Student: The target is a DUF6455 family protein from Marinobacterium: MMRVNPIEEVQIMSLMQFLENRMEMMSGMLAASGADLSRLPHSSFERQFRSATYRCLNCKSCEECQRWLNEGHQQEKVPGFCPNAELMNSVRD

The starting nanobody, numbered sequentially along its chain, is: QVQLVESGGGLVQAGGSLRLSCAASGFTGIVWRMEWYRQAPGKEREGVASIIVYGHGTRYADSVKGRFTISRDNAKNTVYLQMNSLKPEDTAVYYCNVKEQGIFSPSSNYWGQGTQVTVSA

Here is the predicted structure of the unmutated complex.
């Protein structure tokens, strides 16, 4: 019981919560900007998605990103603080 | 341990409807795409519908456009396939496919066991 412990479970959940939170922020930026990753070429989609994910996971502007998302922006260019701005803006309507 | 459980298949008359579900659990990476495939006897497995978990994209095979709708539950890793106006040629085993991007491990591609859909004339 104590060897399979709550600390290990909490650490695993914390990592998963971090990953999910960053992916939700990325999804929010895509939605707010009108960007659609499915417009990327099929042959390069997985590579570009992986790169976008990595950029978001290593992003140092998460507080600014959350603030921007909370302000309710819709159909606006992705701001320059976002490491995925170039990619996302390239697949906007 | 990754588990994919399909349900909702069955026998239905032409013109009828079915709703397939695929409940996915046990992932340690990021689930980023969920898809439905089908395989009729003597034929190769073919893609039917695809949904991107992040970025709100869906794609459909031409043979099912306007009749089938893929969707997912935002709170769960569950994907649905609403199949309307069913035809005998839709008869097949339907498979759920889930794509996981590994963060600290290679990306993985998981298949369910399949659920039979039979459409009678």
């Amino acid at each position: 019981m104590m060897r399979v412990n709550p600390i290990e479970e909490v650490q695993i959940m914390s990592l998963m919560q971090f990953l999910e939170n960053r992916m939700e922020m990325m999804s929010g930026m895509l939605a707010a900007s009108g960007a659609d990753l499915s417009r990327l070429p099929h042959s390069s989609f997985e590579r570009q998605f992986r790169s976008a994910t990595y950029r978001c996971l290593n992003c140092k502007s998460c507080e600014e990103c959350q603030r921007w998302l909370n302000e309710g922006h819709q159909q606006e260019k992705v701001p320059g603080f976002c490491p995925n701005a170039e990619l996302m803006n390239s697949v906007r309507d | 341990q990754v588990q994919l459980v399909e349900s909702g298949g069955g026998l239905v008359q032409a013109g009828g409807s079915l709703r397939l579900s695929c409940a996915a659990s046990g992932f340690t990476g990021i689930v980023w795409r969920m898809e439905w495939y089908r395989q009729a006897p003597g034929k190769e497995r073919e893609g039917v519908a695809s949904i991107i978990v992040y970025g709100h994209g869906t794609r459909y095979a031409d043979s099912v456009k306007g009749r089938f709708t893929i969707s997912r539950d935002n709170a769960k890793n569950t994907v649905y396939l609403q199949m309307n106006s069913l035809k005998p040629e839709d008869t097949a085993v339907y498979y759920c496919n889930v794509k996981e991007q590994g963060i600290f491990s290679p990306s993985s591609n998981y298949w369910g066991q399949g659920t039979q859909v039979t459409v009678s004339a």

All structures and binding changes here are a model's predictions, not measurements.

What comes of giving the binder aspartate in place of Val53, phenylalanine in place of Gly102 and glutamate in place of Ser108?

Tutor: That candidate underperforms the start in silico. Neither can be placed reliably on the target, so no contacts explain the difference. The start remains the current lead.

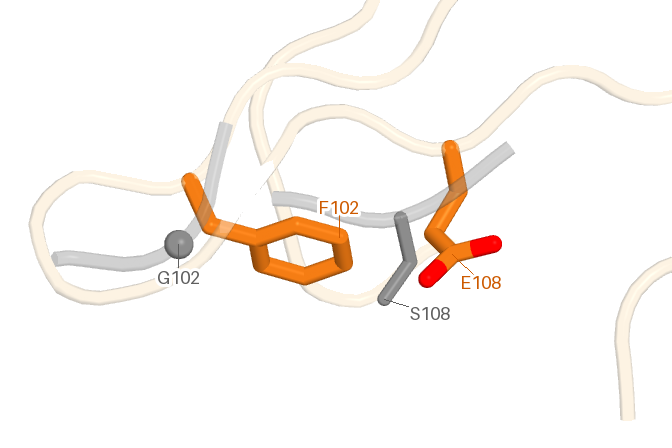
Phe102 and Glu108, with no target residue near enough to draw; close-ups show old side chains gray, new ones orange and target residues blue. These views use one predicted model apiece and draw its polar contacts as dashes; the text goes by what most predictions agree on, which may be fewer bonds.

Student: And aspartate in place of Ser107, in CDR3?

Tutor: Predicted affinity rises, and this becomes the current lead. A credible binding pose emerges, with Asp107 forming a salt bridge to target Arg50. Serine has no charge to offer, so that pairing probably helps anchor the loop, despite the like charge of target Glu46 nearby.

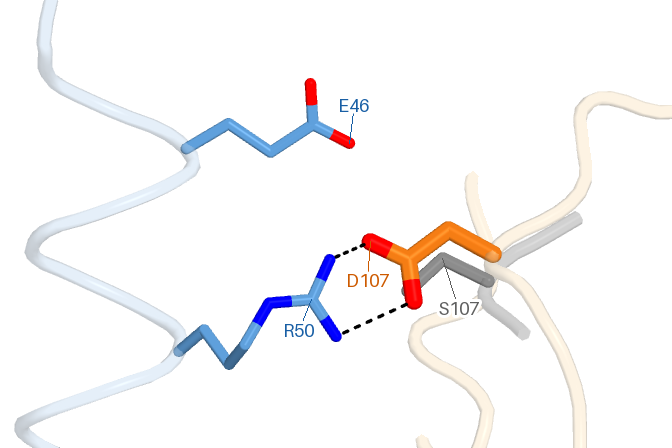
Aspartate in place of Ser107, with target Glu46 and Arg50.

Student: What about valine in place of Ile30, serine in place of Ile52 and glycine in place of Tyr54?

Tutor: A large predicted loss, and the pose becomes uncertain. In the lead, CDR1's Ile30 rests against target Met23, while CDR2's Ile52 meets target Phe45 and its Tyr54 covers target Met23, Ser27 and Phe49. All three swaps shrink side chains, plausibly uncovering this oily surface.

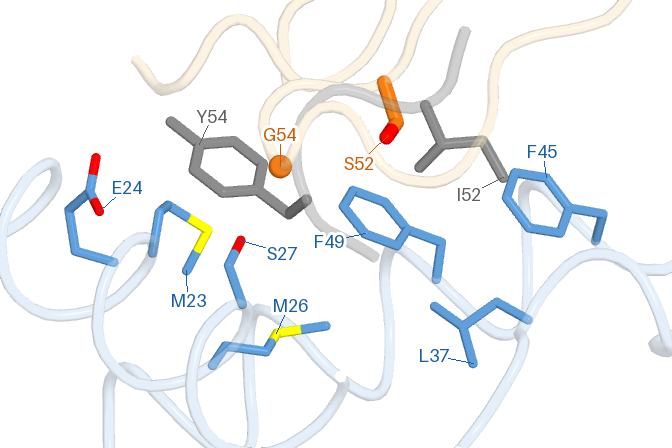
Glycine in place of Tyr54 and serine in place of Ile52, with target residues including Met23, Phe45 and Phe49.

Student: How about phenylalanine in place of Thr28, proline in place of Ile52, tyrosine in place of Gln101 and tryptophan in place of Asp107?

Tutor: This is inferior by the score, with no dependable pose. Thr28 only grazes target Met16 in the lead, but Ile52 meets target Phe45 and Gln101 lies against target Arg50 and Thr53. Tryptophan cannot keep Asp107's salt bridge, making it one suspect among several.

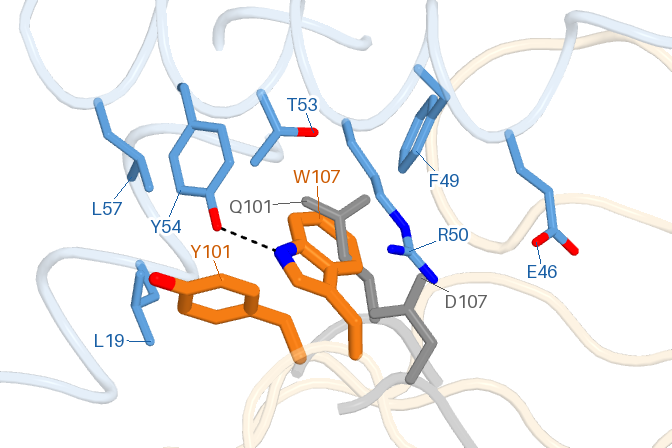
Tryptophan in place of Asp107 and tyrosine in place of Gln101, with target residues including Glu46, Arg50 and Thr53.

Student: Suppose we put methionine in place of Ile30, isoleucine in place of Gln101 and asparagine in place of Gly102?

Tutor: Predicted affinity falls. The pose turns uncertain even with Asp107 present, so that charge alone seems insufficient. The swaps alter the residues meeting target Met23, Arg50 and Thr53, but blame cannot be divided among them.

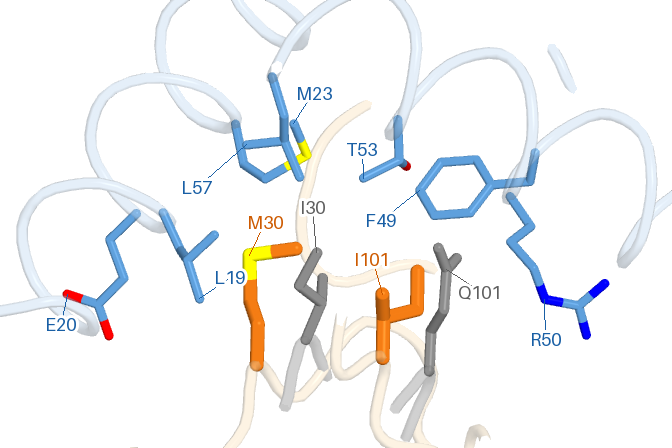
Isoleucine in place of Gln101 and methionine in place of Ile30, with target residues including Met23, Arg50 and Thr53.

Student: What happens with asparagine in place of Ile52, phenylalanine in place of Gly102, glycine in place of Ser105 and serine in place of Asp107?

Tutor: They are predicted to be strongly deleterious, leaving no reliable pose. Gly102 and Ser105 contribute little contact in the lead. Likelier costs are losing the salt bridge and making the neighbor of target Phe45 polar.

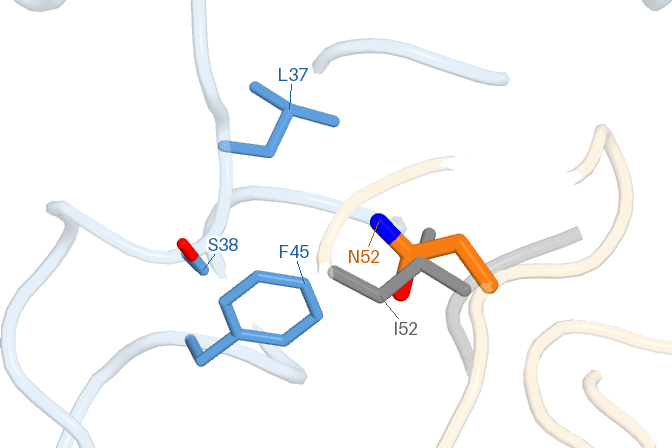
Asparagine in place of Ile52, overlaid on the earlier design's pose, with target Leu37, Ser38 and Phe45.

Student: And aspartate in place of Gly29, phenylalanine in place of Ile52, histidine in place of Gly102 and leucine in place of Ile103?

Tutor: This outperforms the lead in silico and replaces it. Phe52 keeps target Phe45 and adds Ser38. Leu103 reaches beyond target Leu19 to the target's Tyr54 and Leu57, while Asp29 just brushes target Leu19. The backbones of His102 and Ser105 hydrogen-bond to target Arg50, and that of Gly55 to target Ser27, though Phe104 leaves target Leu15. Broader hydrophobic coverage and the new bonds may both help; no swap is isolated.

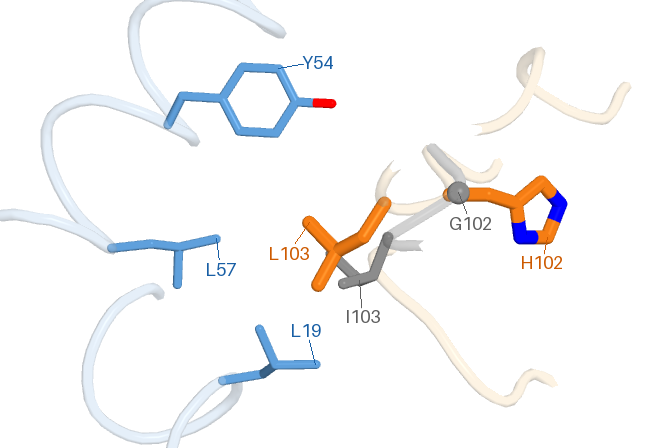
Leucine in place of Ile103 and histidine in place of Gly102, with target Leu19, Tyr54 and Leu57.

Student: How does it fare with isoleucine in place of Phe52, lysine in place of Gln101, aspartate in place of Pro106 and tryptophan in place of Asp107?

Tutor: Predicted affinity falls sharply, and the model cannot settle on a pose. Gln101's hydrogen bond to target Thr53 and Asp107's salt bridge both lose their original side chains. Lysine would also bring positive charge near target Arg50, which may repel it.

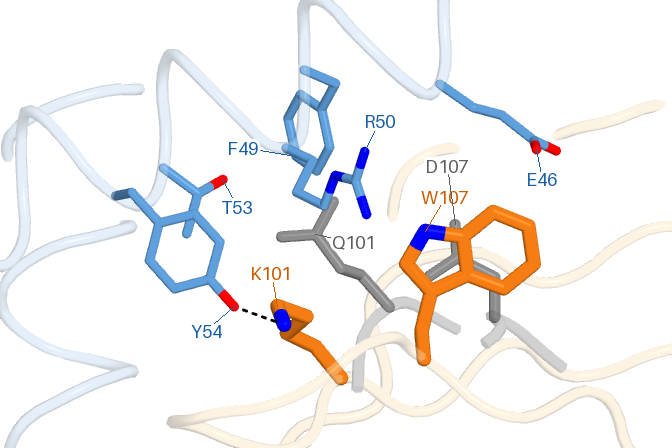
Lysine in place of Gln101 and tryptophan in place of Asp107, with target residues including Glu46, Arg50 and Thr53.

Student: What of methionine in place of Ile30, valine in place of Phe52, isoleucine in place of Gln101 and isoleucine in place of Leu103?

Tutor: The result is far inferior by the score, without a trustworthy pose. Every replacement is hydrophobic, so oiliness alone seems inadequate. Valine has less reach toward target Ser38 and Phe45, and isoleucine at 101 cannot make glutamine's side-chain hydrogen bonds.

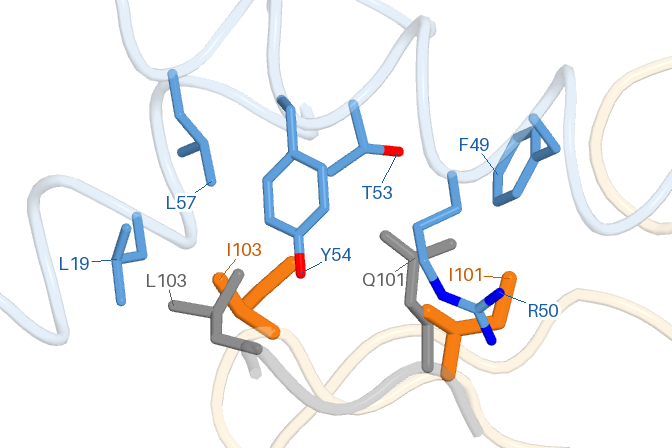
Isoleucine in place of both Leu103 and Gln101, with target residues including Leu19, Thr53 and Tyr54.

Student: And methionine in place of Gly55, aspartate in place of Leu103 and serine in place of Pro106?

Tutor: A predicted loss, though a pose survives. Met55 trades glycine's backbone bond to target Ser27 for contact with target Leu30, Leu37, Phe45 and Phe49. Asp103 abandons target Leu19, Tyr54 and Leu57 and only skims Arg50, as does position 106 before and after. Putting a charge where leucine covered nonpolar surface may outweigh anything methionine adds.

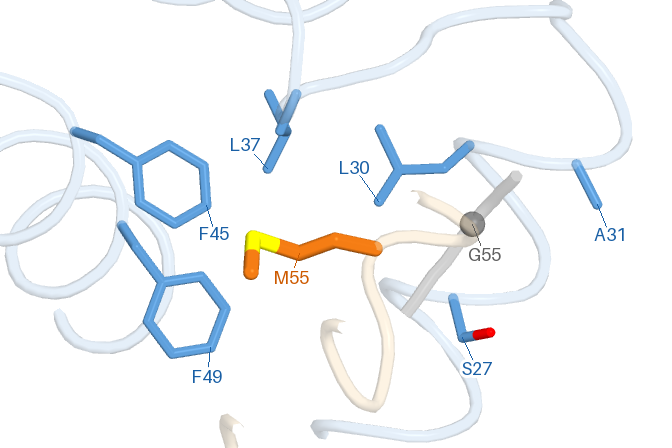
Methionine in place of Gly55, with target residues including Ser27, Leu30, Leu37 and Phe49.

Student: What about proline in place of Phe52, leucine in place of Tyr54 and arginine in place of Ser105?

Tutor: That underperforms badly in silico, with no clear pose. CDR2 loses the rings covering target Phe45, Met23 and Phe49. Arginine also puts a positive charge where Ser105's backbone bonds to target Arg50. Either could hurt.

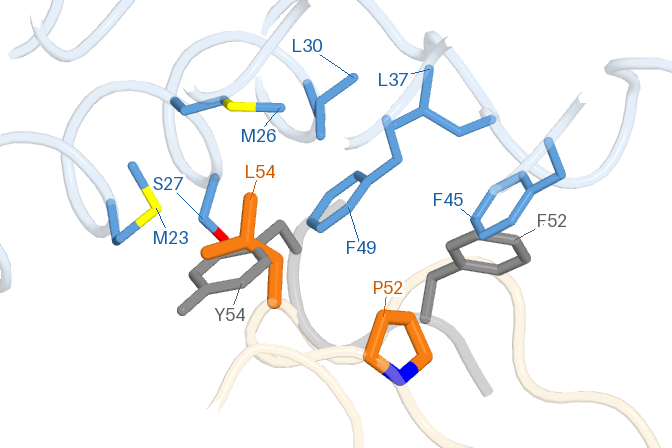
Leucine in place of Tyr54 and proline in place of Phe52, with target residues including Met23, Phe45 and Phe49.

Student: And serine in place of both Tyr54 and Gly55?

Tutor: Predicted affinity drops steeply, and the pose is unresolved. Serine is probably too small to cover target Met23, Met26, Ser27 and Phe49 as tyrosine does. Replacing glycine might also disturb its backbone bond to target Ser27.

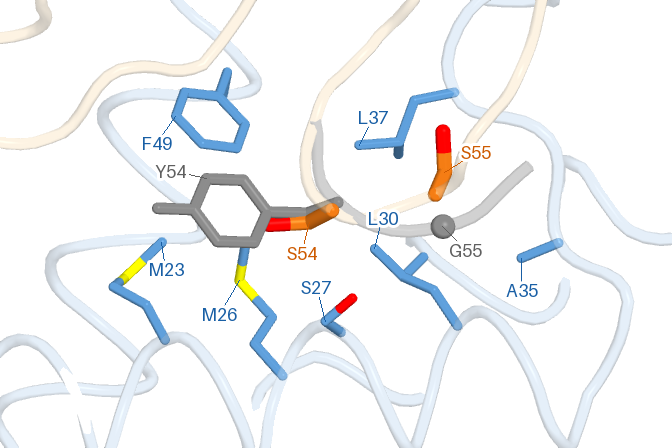
Serine in place of Tyr54 and Gly55, overlaid on the earlier design's pose, with target residues including Met23, Ser27 and Phe49.

Student: How about tryptophan in place of Phe52 and threonine in place of Ser105?

Tutor: A predicted gain, making this the current lead. Trp52 gives up target Ser38 but spans Leu37, Phe45 and Phe49, a hydrophobic patch plausibly suited to its broad ring. Thr105 retains the backbone bond to target Arg50. Elsewhere, binder Arg33 meets target Phe45 and binder Lys99 forms a salt bridge with target Glu46, while contacts with target Met26 and Leu57 lapse. Neither swap can claim sole credit.

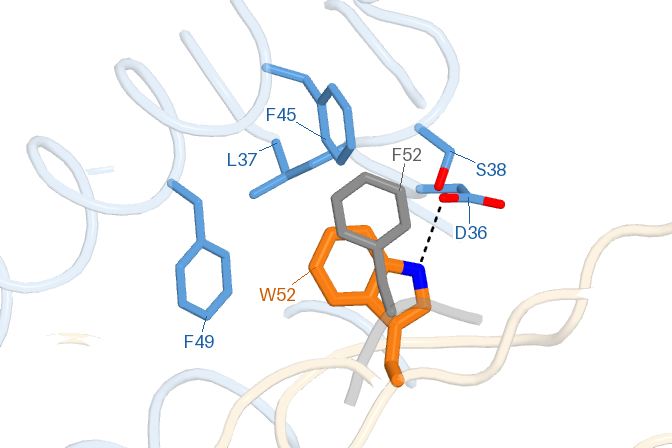
Tryptophan in place of Phe52, with target residues including Leu37, Phe45 and Phe49.

Student: What follows from leucine in place of Asp29, asparagine in place of Tyr54 and histidine in place of Lys99?

Tutor: A large predicted loss, with no convincing pose. Asp29 has only glancing contact with target Met16. More likely, the cost lies in removing tyrosine's ring from target Met23 and Ser27, or lysine's charge from beside target Glu46.

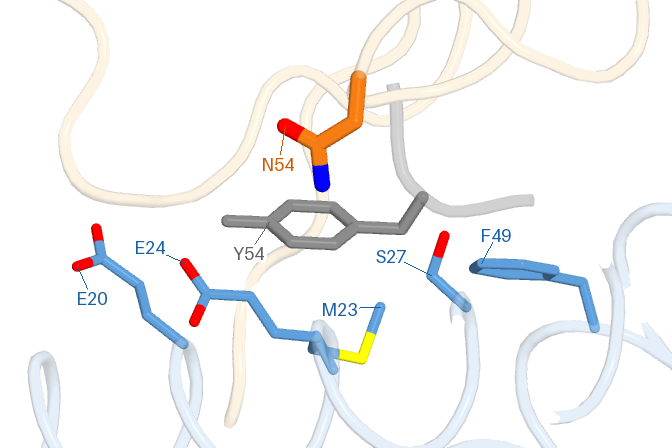
Asparagine in place of Tyr54, overlaid on the earlier design's pose, with target residues including Met23 and Ser27.

Student: And isoleucine in place of Tyr54 with phenylalanine in place of Gln101?

Tutor: The pair underperforms in silico. Ile54 keeps target Met23 and trades Ser27 for Phe49. Phe101 stays against target Arg50 and Thr53, loses the hydrogen bond to the latter, and adds Met23 and Phe49. Lys99's salt bridge also disappears. These mixed changes don't single out a cause.

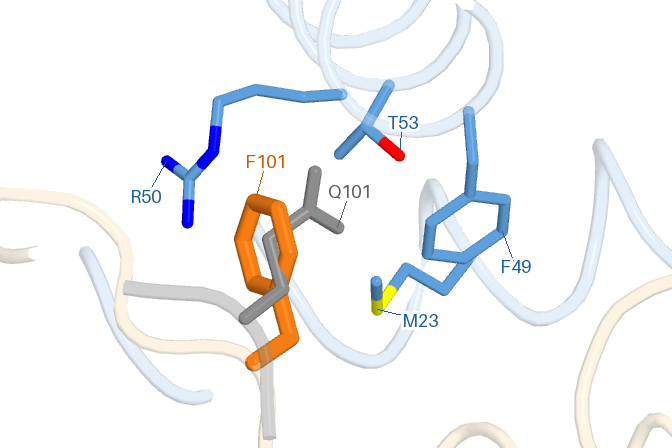
Phenylalanine in place of Gln101, with target Met23, Phe49, Arg50 and Thr53.

Student: What does isoleucine in place of Tyr54 do alone?

Tutor: It is predicted to be strongly deleterious. Ile54 touches target Met26, Ser27 and Phe49 but leaves Met23, suggesting that a branched chain substitutes poorly for tyrosine's flat ring. The previous candidate's loss is milder, so Phe101 appears to compensate partly.

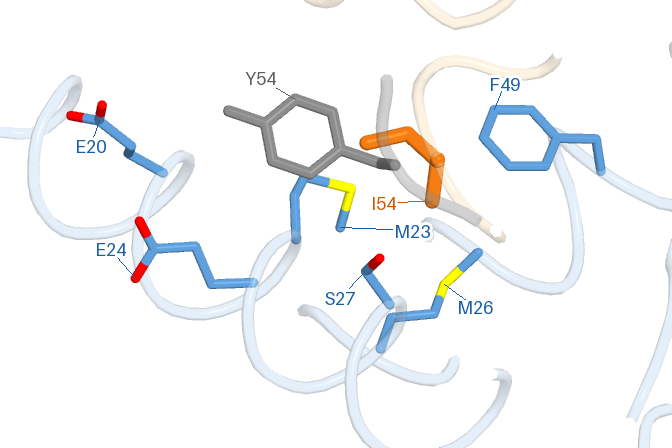
Isoleucine in place of Tyr54, with target residues including Met23, Met26, Ser27 and Phe49.

Student: What about phenylalanine in place of Trp52, alanine in place of Lys99 and phenylalanine in place of Gln101?

Tutor: This is superior by the score and becomes the current lead. Phe101 adds target Leu19, Met23 and Phe49 to its Arg50 and Thr53 contacts. Phe52 keeps target Leu37 and Phe45, exchanging Phe49 for Ser38. Binder Glu35 gains a hydrogen bond to target His42, and binder Arg59 one to the backbone of target Leu40. Ala99 makes no lasting contact, so the lysine salt bridge is dispensable here. Phe101's wider coverage is a plausible contributor, though three swaps share the result.

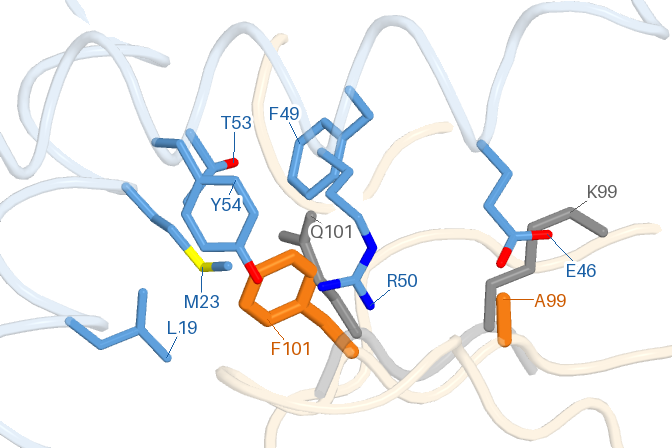
Phenylalanine in place of Gln101 and alanine in place of Lys99, with target residues including Leu19, Met23, Glu46 and Phe49.

Student: And histidine in place of Tyr54?

Tutor: Predicted affinity falls a long way. Tyrosine covers target Met23, Glu24, Ser27 and Phe49, whereas histidine keeps only Met23. Gly55's bond to target Ser27, Glu35's to target His42 and Phe52's contact with target Leu37 also vanish. The smaller, more polar ring apparently cannot hold the surrounding interface together.

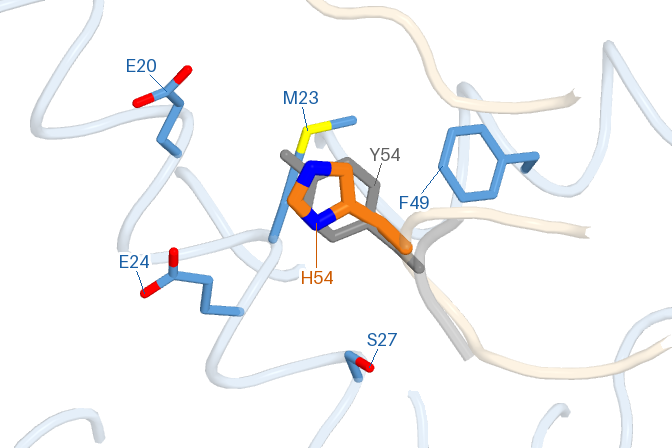
Histidine in place of Tyr54, with target residues including Met23, Glu24, Ser27 and Phe49.

Student: Which design is best overall?

Tutor: The current lead, which far outperforms the start in silico and has a confidently modelled interface. It carries forward Asp29, Phe52, Ala99, Phe101, His102, Leu103, Thr105 and Asp107: QVQLVESGGGLVQAGGSLRLSCAASGFTDIVWRMEWYRQAPGKEREGVASIFVYGHGTRYADSVKGRFTISRDNAKNTVYLQMNSLKPEDTAVYYCNVAEFHLFTPDSNYWGQGTQVTVSA

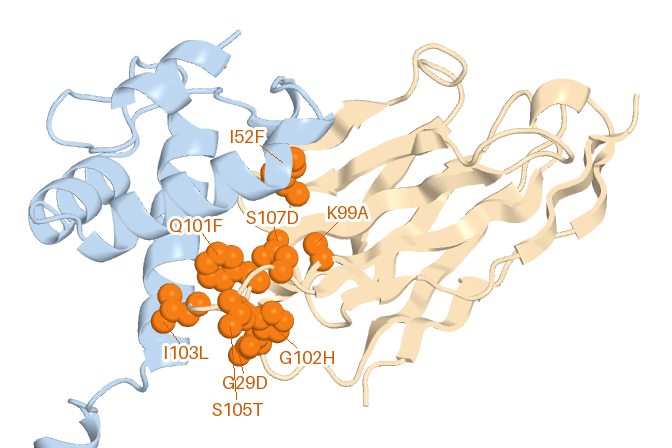
The final complex, with the target pale blue, the binder pale orange and side chains differing from the start as orange spheres.

Student: So what does this target want from a binder?

Tutor: The predictions favor aromatic and other nonpolar side chains across its helical surface. Binder Tyr54 has the clearest support, covering target Met23, Ser27 and Phe49; both single replacements bring large predicted losses. Position 52 seems to suit phenylalanine or tryptophan against target Leu37 and Phe45, and position 101 phenylalanine among target Leu19, Met23 and Phe49. Ile30, Trp32, Leu103 and Phe104 extend that coverage.

They also favor aspartate at binder 107, paired with target Arg50, which receives backbone bonds from His102 and Thr105 too. Gly55, Glu35, Thr58 and Arg59 supply further hydrogen bonds.

They argue against smaller side chains at binder 54 and, less firmly because the swaps come in groups, against small or polar residues at 52, a negative charge at 103, positive charges near target Arg50 and losing Asp107.